# Reading a nanobody interface with RimP, change by change

RimP is a bacterial maturation factor that helps assemble the small ribosomal subunit. The site here is a pair of helices with a hydrophobic patch between them, bordered by charged side chains and a short loop.

Target sequence: MSVEKIANLLRSMLDGTDLELLDLKVLGSKGRTMVYAILDHRLRPVGIGELTKISRRFEDLLDMDQDVPREYALNVTSPGIDHPLTHEWEYAKNVGRKLSVQLVTADDRGTSATSEDKQSPSQVGNPYKKGAGSIEQFETFDGELTEVREGELHFADGRTVPLQQVHEAKVKLPW

Starting nanobody (VHH): DVQLVESGGGLVQPGGSLRLSCAASESISSKTEMAWYRQGPGEQRELVAVIVEGDTTKYADSVKGRFTISRDNAKNMVYLLMSNLRPEDTAVYYCNRGALGPWGQGTQVTVSS

The predicted pose of the binder on its target:
Amino acid sequence: MSVEKIANLLRSMLDGTDLELLDLKVLGSKGRTMVYAILDHRLRPVGIGELTKISRRFEDLLDMDQDVPREYALNVTSPGIDHPLTHEWEYAKNVGRKLSVQLVTADDRGTSATSEDKQSPSQVGNPYKKGAGSIEQFETFDGELTEVREGELHFADGRTVPLQQVHEAKVKLPW
Amino acid sequence: DVQLVESGGGLVQPGGSLRLSCAASESISSKTEMAWYRQGPGEQRELVAVIVEGDTTKYADSVKGRFTISRDNAKNMVYLLMSNLRPEDTAVYYCNRGALGPWGQGTQVTVSS
């Protein structure tokens, strides 16, 4: 079964709505196929009634597909609290909230600050090891998101972060 | 709001053919799923045919090989060509757009000798 073909089929069902398919997983377990779909609304929290209607429509479509096993279980849910934010609209929905952000450091400045010493969050590649190519480094910060525009995140402390620099970001709960 | 209007239903003899049409009030993206459902007397509404992105089509087993869904995006039209009709194809046929999108009012197809 092609997960990407099924995902595209389900996205076609959502076209023209404000709903997005964020993830689709198909797992086999003890001869039973499990389909997990994560959806969200671009502008507001997705409603339970909407999820129910969509789940039934997805079942209608999956039941017609020759590549889907006759017996399967389908779960259609909204993103959980630990869902990484990826699309600009996902960040826009979370303006006013504290995020935990992991950045790819923008400075592959070659061998930056010598590979030999420890520095603040920034690290550089190690040219004397096999990994003389590009080595990704990560920096993590927490901040309250104040604005999202033109592919950039703006935080209360004045920081501006391009989305392309974000490796992973999640809403940080107050507990 | 997109409105959908079905037409082309009628009375036909077993083995006959009909073409149902669904007119949309505004442009529908070529990526949007369009479907035909039907509801027979005392039955639940069932999915009959669907057309999705790339004009990929899928059919219920009960109609496979006899029905063909197609669309003409330039005319905002979706069609269901029904061939070799059987009495059990008797139903109200509905056009539908997407997972949450509107339904048409339906067109009656009756297959009877």

Numbering runs sequentially along each chain and follows no antibody scheme. All structures and outcomes here are computed predictions, with nothing measured at the bench.

On RimP, one helix supplies L9, S12, M13 and L14, followed by the D15 to T17 loop and a strand bearing L19. The other supplies E50, K53, I54, R57, F58, D60, L61 and M64, with D65 just beyond. The starting nanobody sets CDR1 against the end of the first helix, CDR2 near target L9 and L61, and CDR3 between target M13 and K53. Its framework residues Y37 and L47 meet the second helix.

Each round modifies the parent sequence, meaning the best design so far, and is judged against it.

## Round 1: A99S

A99, in the binder's CDR3, rests against target M13 and shares a backbone hydrogen bond with it. Serine is computed to be unfavorable and is not kept. The variant has no reliable pose, but a plausible cost is bringing a hydroxyl into hydrophobic surroundings.

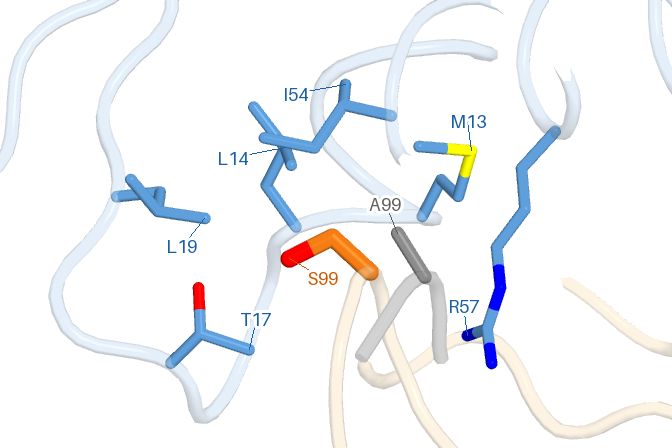
A99S near target M13, L14 and I54, with the old side chain gray, the new one orange and target residues blue. Each close-up shows one of several predicted models, with close polar atoms joined by dashes; the discussion ignores those that don't recur across predictions.

## Round 2: L100I

Next along CDR3, L100 lies against target L19 and K53. Its isomer isoleucine is inferior by the score, so leucine stays. The binder can no longer be placed with confidence. Branching closer to the backbone may suit this loop poorly, though no contacts confirm that.

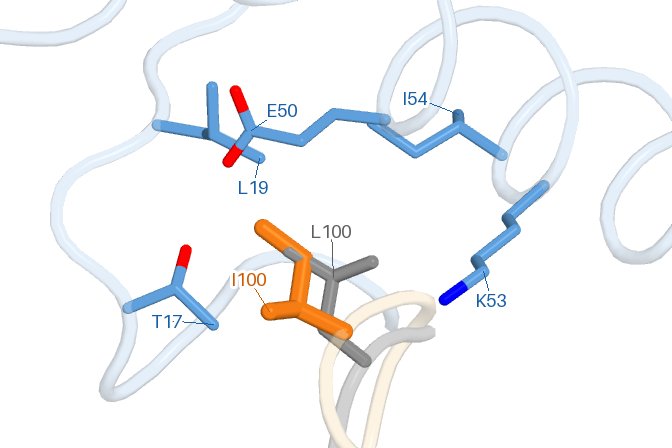
L100I with target L19, E50, K53 and I54.

## Round 3: E53D + Y59V + G98E

In CDR2, the backbone of E53 hydrogen-bonds to target S12, and Y59 grazes target M64. In CDR3, the backbone of G98 bonds to target R57. The set is predicted to be harmful and is dropped. With the pose uncertain, there is no evidence that the new glutamate pairs with R57, and no single change can be blamed.

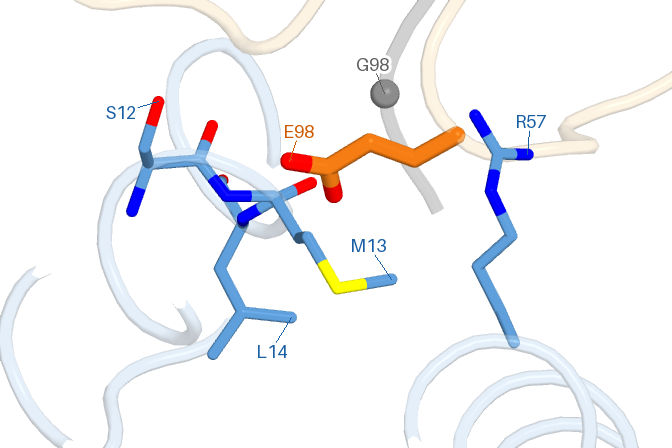
G98E, overlaid on the parent's pose, with target S12, M13 and R57.

## Round 4: E33D + V52P + G98K

E33, in CDR1, makes backbone hydrogen bonds with target S12, touches M13 and forms a salt bridge with R57. Binder V52, in CDR2, contacts target L9 and S12, while G98 bonds to target R57. This variant is computed to be unfavorable, and the parent sequence stands. No dependable pose emerges. Proline could distort CDR2, or lysine could repel R57.

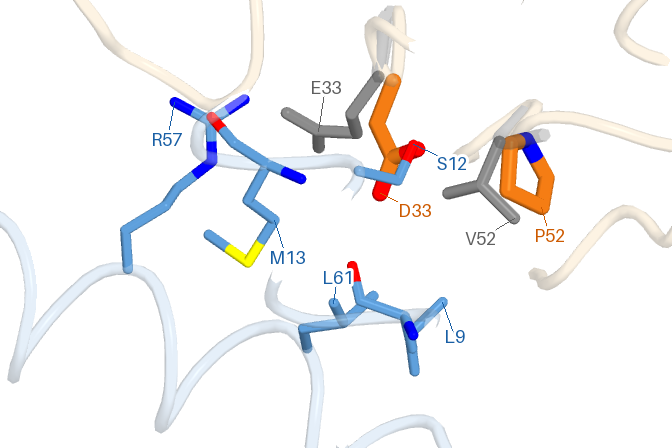
E33D and V52P, overlaid on the parent's pose, with target L9, S12, M13 and R57.

## Round 5: T32K + G98D + L100E

T32, in CDR1, hydrogen-bonds to target D15. Binder G98 bonds to target R57, and L100 leans on target L19 and K53. With all three positions charged, the design is inferior by the score and is set aside. Its placement is unresolved, so I can only suspect that the charges cost more to desolvate than they recover in pairing.

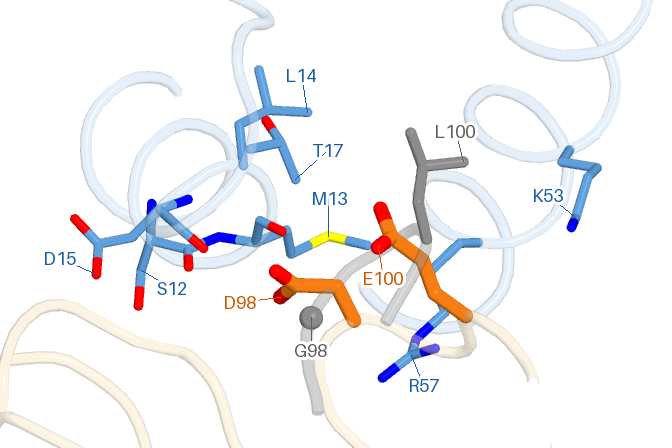
L100E and G98D, overlaid on the parent's pose, with target M13, K53 and R57.

## Round 6: E33T

This change replaces the CDR1 glutamate that contacts target S12 and M13 and pairs with R57. The variant is predicted to bind far more tightly and becomes the parent sequence.

T33 hydrogen-bonds to target S12 and still touches M13. Target R57 loses the salt bridge and its contacts with binder Y37, engaging the binder's G101 backbone and W103 instead. A short, neutral side chain probably fits beside M13 better than a carboxylate, and it may free R57 to settle against CDR3.

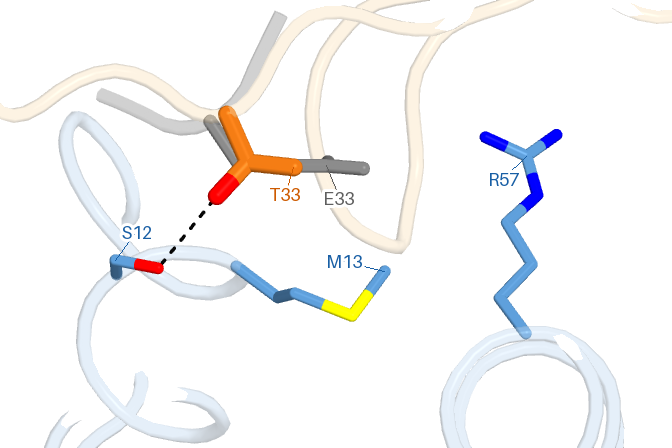
E33T with target S12, M13 and R57.

## Round 7: T32H + E53G + A99V

Binder T32 bonds to target D15, and E53 now only brushes target S12. Binder A99 touches target M13 and I54, with backbone bonds to M13 and R57. The combination is superior by the score, and all three changes carry forward.

H32 lies on target G16 and bonds to its backbone, G53 makes little contact, and V99 reaches target M13, L14, I54 and R57. Nearby, binder T33 moves its hydrogen bond to the M13 backbone, V52 shifts from target L9 toward S12 and M13, and V50 eases off target L61. Better filling of the hydrophobic patch by valine is an attractive explanation, but its share is not isolated.

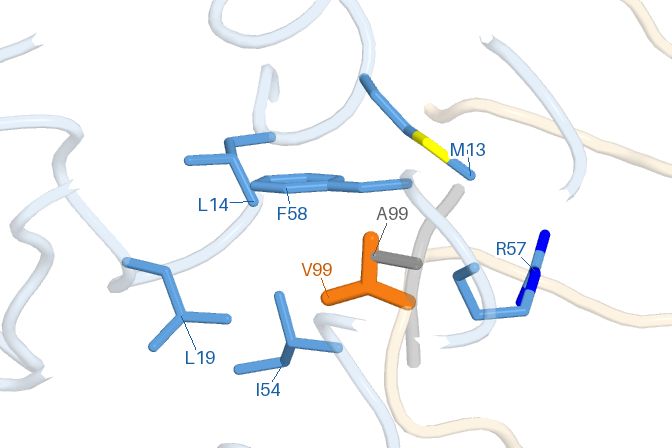
A99V with target M13, L14, I54 and R57.

## Round 8: V52R + N96S + G98S

Binder V52 sits against target S12, M13 and L61. In CDR3, N96 skims target R57 and G98 now has no consistent partner. The trio is predicted to be very harmful and is discarded. It yields no trustworthy pose. A long, charged arginine in valine's largely hydrophobic seat is one suspect, though either serine could contribute.

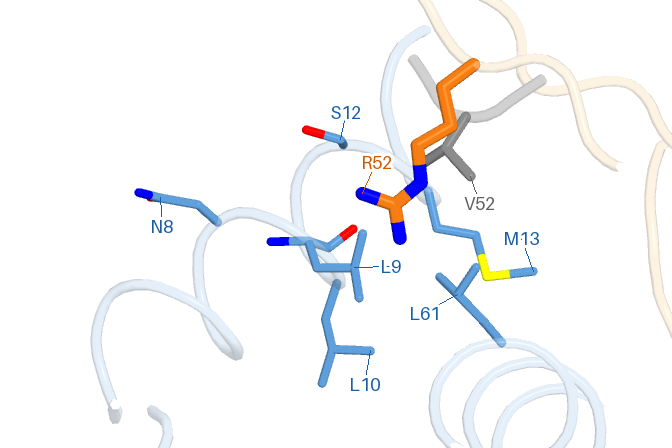
V52R, overlaid on the parent's pose, with target L9, S12, M13 and L61.

## Round 9: H32E + K58G + G98S

Binder H32 engages target G16, while K58, in CDR2, lies along target L61 and forms a salt bridge with D65. Binder G98 has no lasting contact. The result is far inferior by the score, leaving the parent sequence in place. The pose is again uncertain. Glycine removes the salt bridge, glutamate may repel target D15, and serine may restrict CDR3, but these effects cannot be separated.

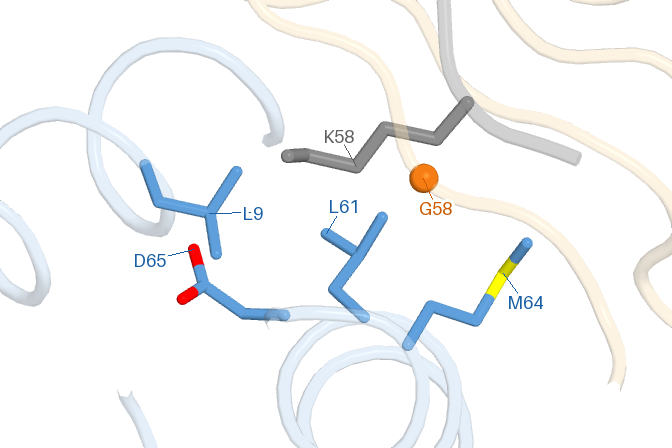
K58G with target L9, L61, M64 and D65.

## Round 10: N96Y

N96, at the base of CDR3, makes only glancing contact with target R57. Tyrosine is predicted to be helpful and joins the parent sequence. Y96 packs against R57, and the likely benefit is the broad aromatic surface it offers to the arginine.

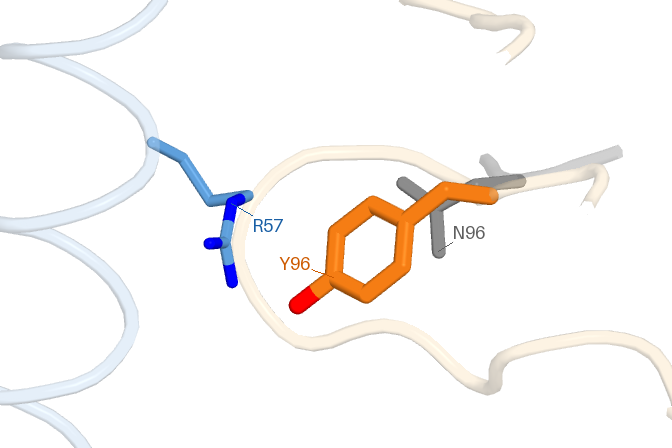
N96Y beside target R57.

## Round 11: V50N

V50, in CDR2, is just within reach of target L61 and M64. Asparagine is predicted to be harmless but no improvement, so valine remains. N50 only brushes target M13 and L61, which suggests that the position is too loosely engaged for this difference in polarity to matter.

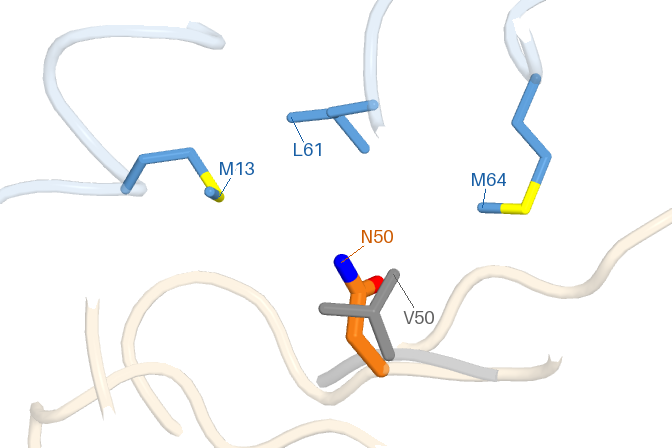
V50N with target M13, L61 and M64.

## Round 12: Y96D

Binder Y96 rests against target R57. With aspartate there, the design is predicted to bind far more weakly, and tyrosine is retained.

D96 does form a salt bridge with R57, and binder T33 and W103 pick up contacts. However, binder Y37 loses the hydrogen bond to R57 that it has regained in the parent sequence, and V52 comes away from target M13 and L61. The ion pair apparently cannot repay desolvation and the lost packing, echoing the result at position 33.

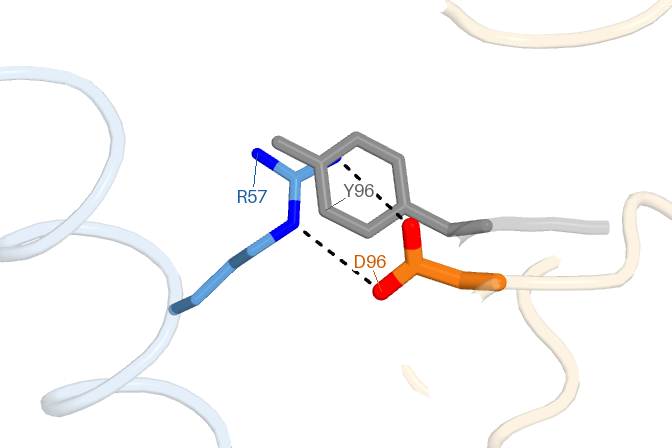
Y96D beside target R57.

## Round 13: L100N

Binder L100 now covers target L19, E50, K53 and I54. Asparagine is about level by the score and is not adopted. N100 gives up most of that packing but touches and hydrogen-bonds to E50. At this partly polar rim, one kind of contact seems able to replace the other.

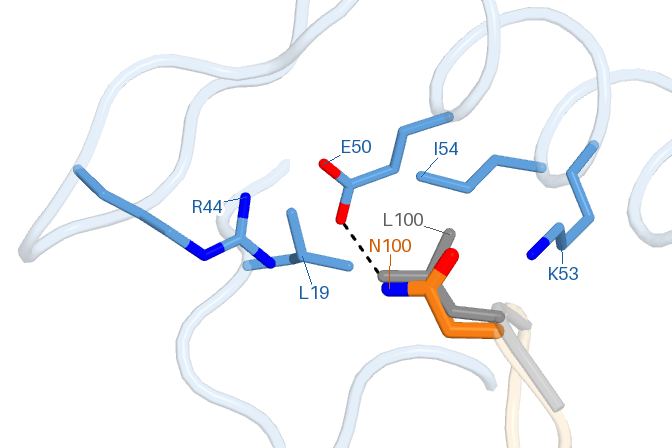
L100N with target L19, E50, K53 and I54.

## Round 14: S29R

S29, in CDR1, lightly touches target G16. Arginine is computed to be neutral, and serine stays. R29 adds a hydrogen bond to the G16 backbone, but such a peripheral bond probably earns little in competition with water.

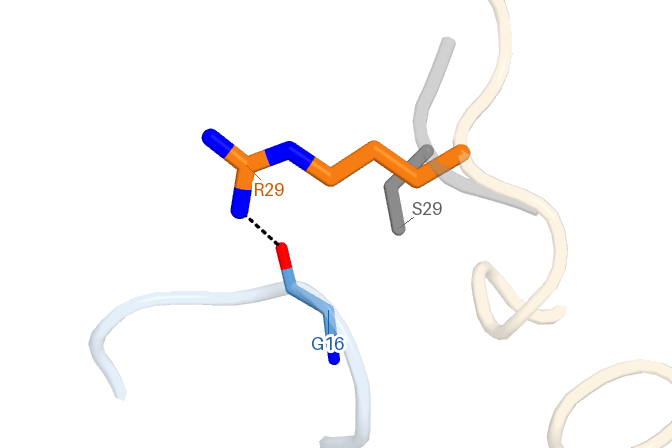
S29R beside target G16.

## Round 15: H32Y

Binder H32 lies over target G16 and T17. Tyrosine is predicted to bind about equally well, so the parent sequence keeps histidine. Y32 covers the same residues, suggesting that either flat ring serves against this loop.

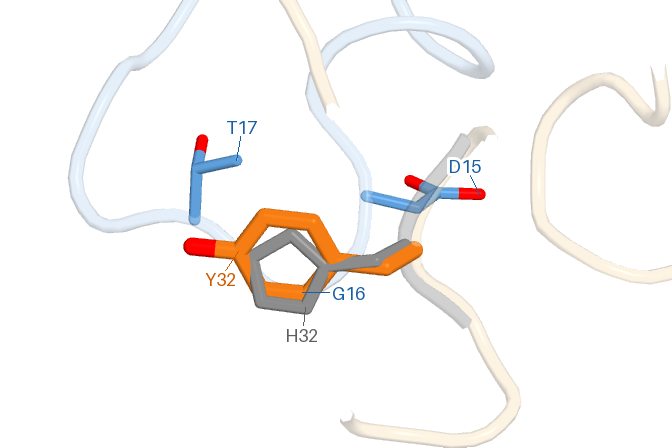
H32Y with target D15, G16 and T17.

## Round 16: V99Y

Binder V99 nestles among target M13, L14, I54, R57 and F58. Tyrosine is computed to be unfavorable and is not kept. Y99 retains I54 and R57 but exchanges the others for T17 and L19, while binder L100 loses target L19 and I54. The ring appears too large for the recess and seems to take its neighbor's place.

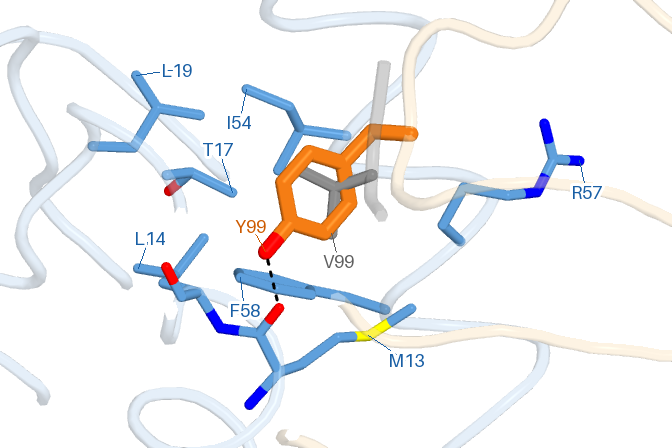
V99Y with target M13, T17, L19, I54 and F58.

## Round 17: T33Y + Y59V + V99Y

Binder T33 touches target M13 and bonds to its backbone, Y59 grazes target M64, and V99 occupies the recess between the helices. Together the changes are predicted to be very harmful, and none is retained.

Y33 keeps the M13 contact without the hydrogen bond, and V59 remains marginal. Y99 bonds to target E50 but leaves L14, R57 and F58. Binder V52 loses target M13 and L61, and L100 loses target L19. Two bulky rings may prop the surfaces apart.

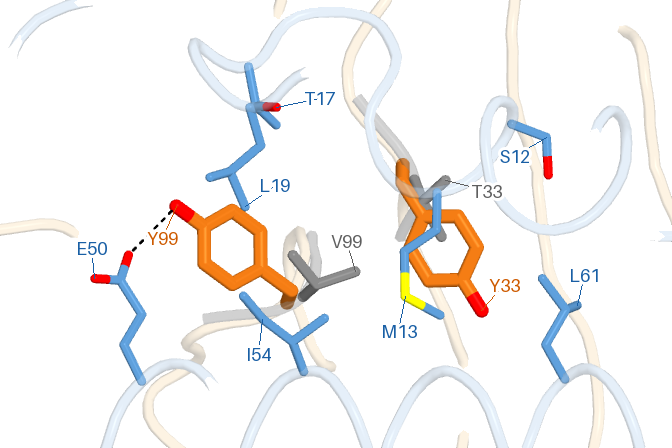
V99Y and T33Y with target M13, L19, E50 and I54.

## Round 18: K58Y + Y59I + V99L

Binder K58 pairs with target D65, Y59 skims target M64, and V99 fills the recess. This variant is inferior by the score, so the parent sequence holds.

Y58 trades the salt bridge for contact with target L9 and L61, I59 stays peripheral, and L99 touches the same residues as valine. Binder V52 again loses target M13 and L61, and L100 loses target L19. The missing charge or the longer leucine could be responsible, but neither is tested alone.

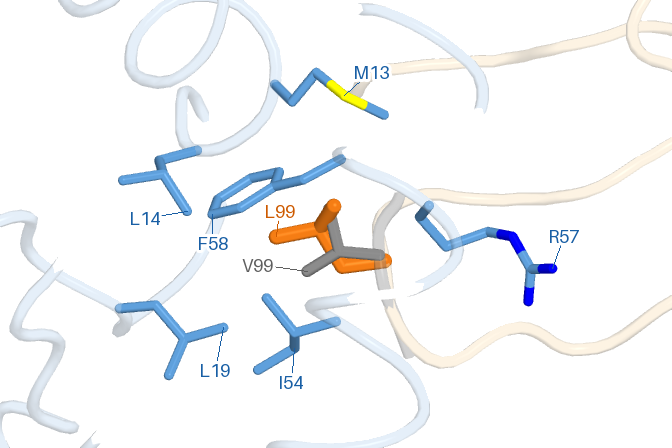
V99L with target M13, L14, I54 and F58.

## The resulting design: T32H + E33T + E53G + N96Y + A99V

The best design overall is the one from round 10. It is far superior to the start by the score, and its interface is predicted with confidence.

Final sequence: DVQLVESGGGLVQPGGSLRLSCAASESISSKHTMAWYRQGPGEQRELVAVIVGGDTTKYADSVKGRFTISRDNAKNMVYLLMSNLRPEDTAVYYCYRGVLGPWGQGTQVTVSS

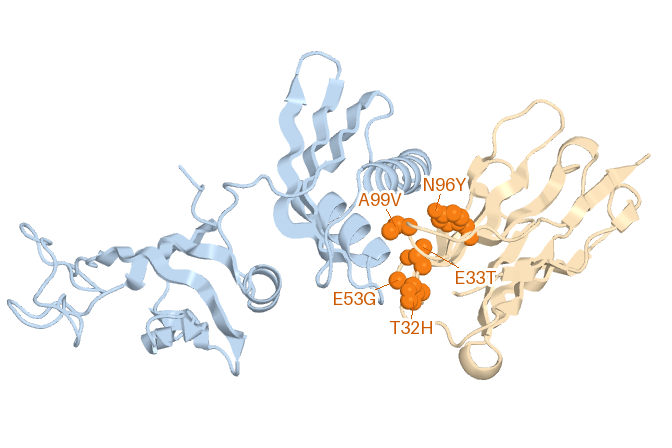
The final complex, with RimP pale blue, the nanobody pale orange and side chains that differ from the start as orange spheres.

## What RimP wants from a binder

The predictions favor compact, uncharged side chains around target M13. Binder T33 touches it and bonds to its backbone, V52 spans it and target L61, and V99 fills the recess lined by target L14, I54 and F58. Against target R57, they favor an aromatic ring at binder position 96. T33 and Y96 have the cleanest support, since each arrives as a single change.

Around that core, binder Y37 hydrogen-bonds to target R57 and D60, L47 covers target D60 and M64, and K58 pairs with target D65. The rim is more permissive, accepting histidine or tyrosine at binder position 32, arginine at 29, and asparagine at 50 or 100, although isoleucine at 100 is computed to be unfavorable in the starting design.

The predictions argue against serine or tyrosine at binder position 99, and against acidic residues at 33 or 96, even when they form a salt bridge with target R57. Every variant replacing binder V52, K58, Y59 or G98 is also inferior by the score, but always alongside other changes, so keeping those residues is only a precaution. On this surface, close packing appears to count for more than an added charge pair.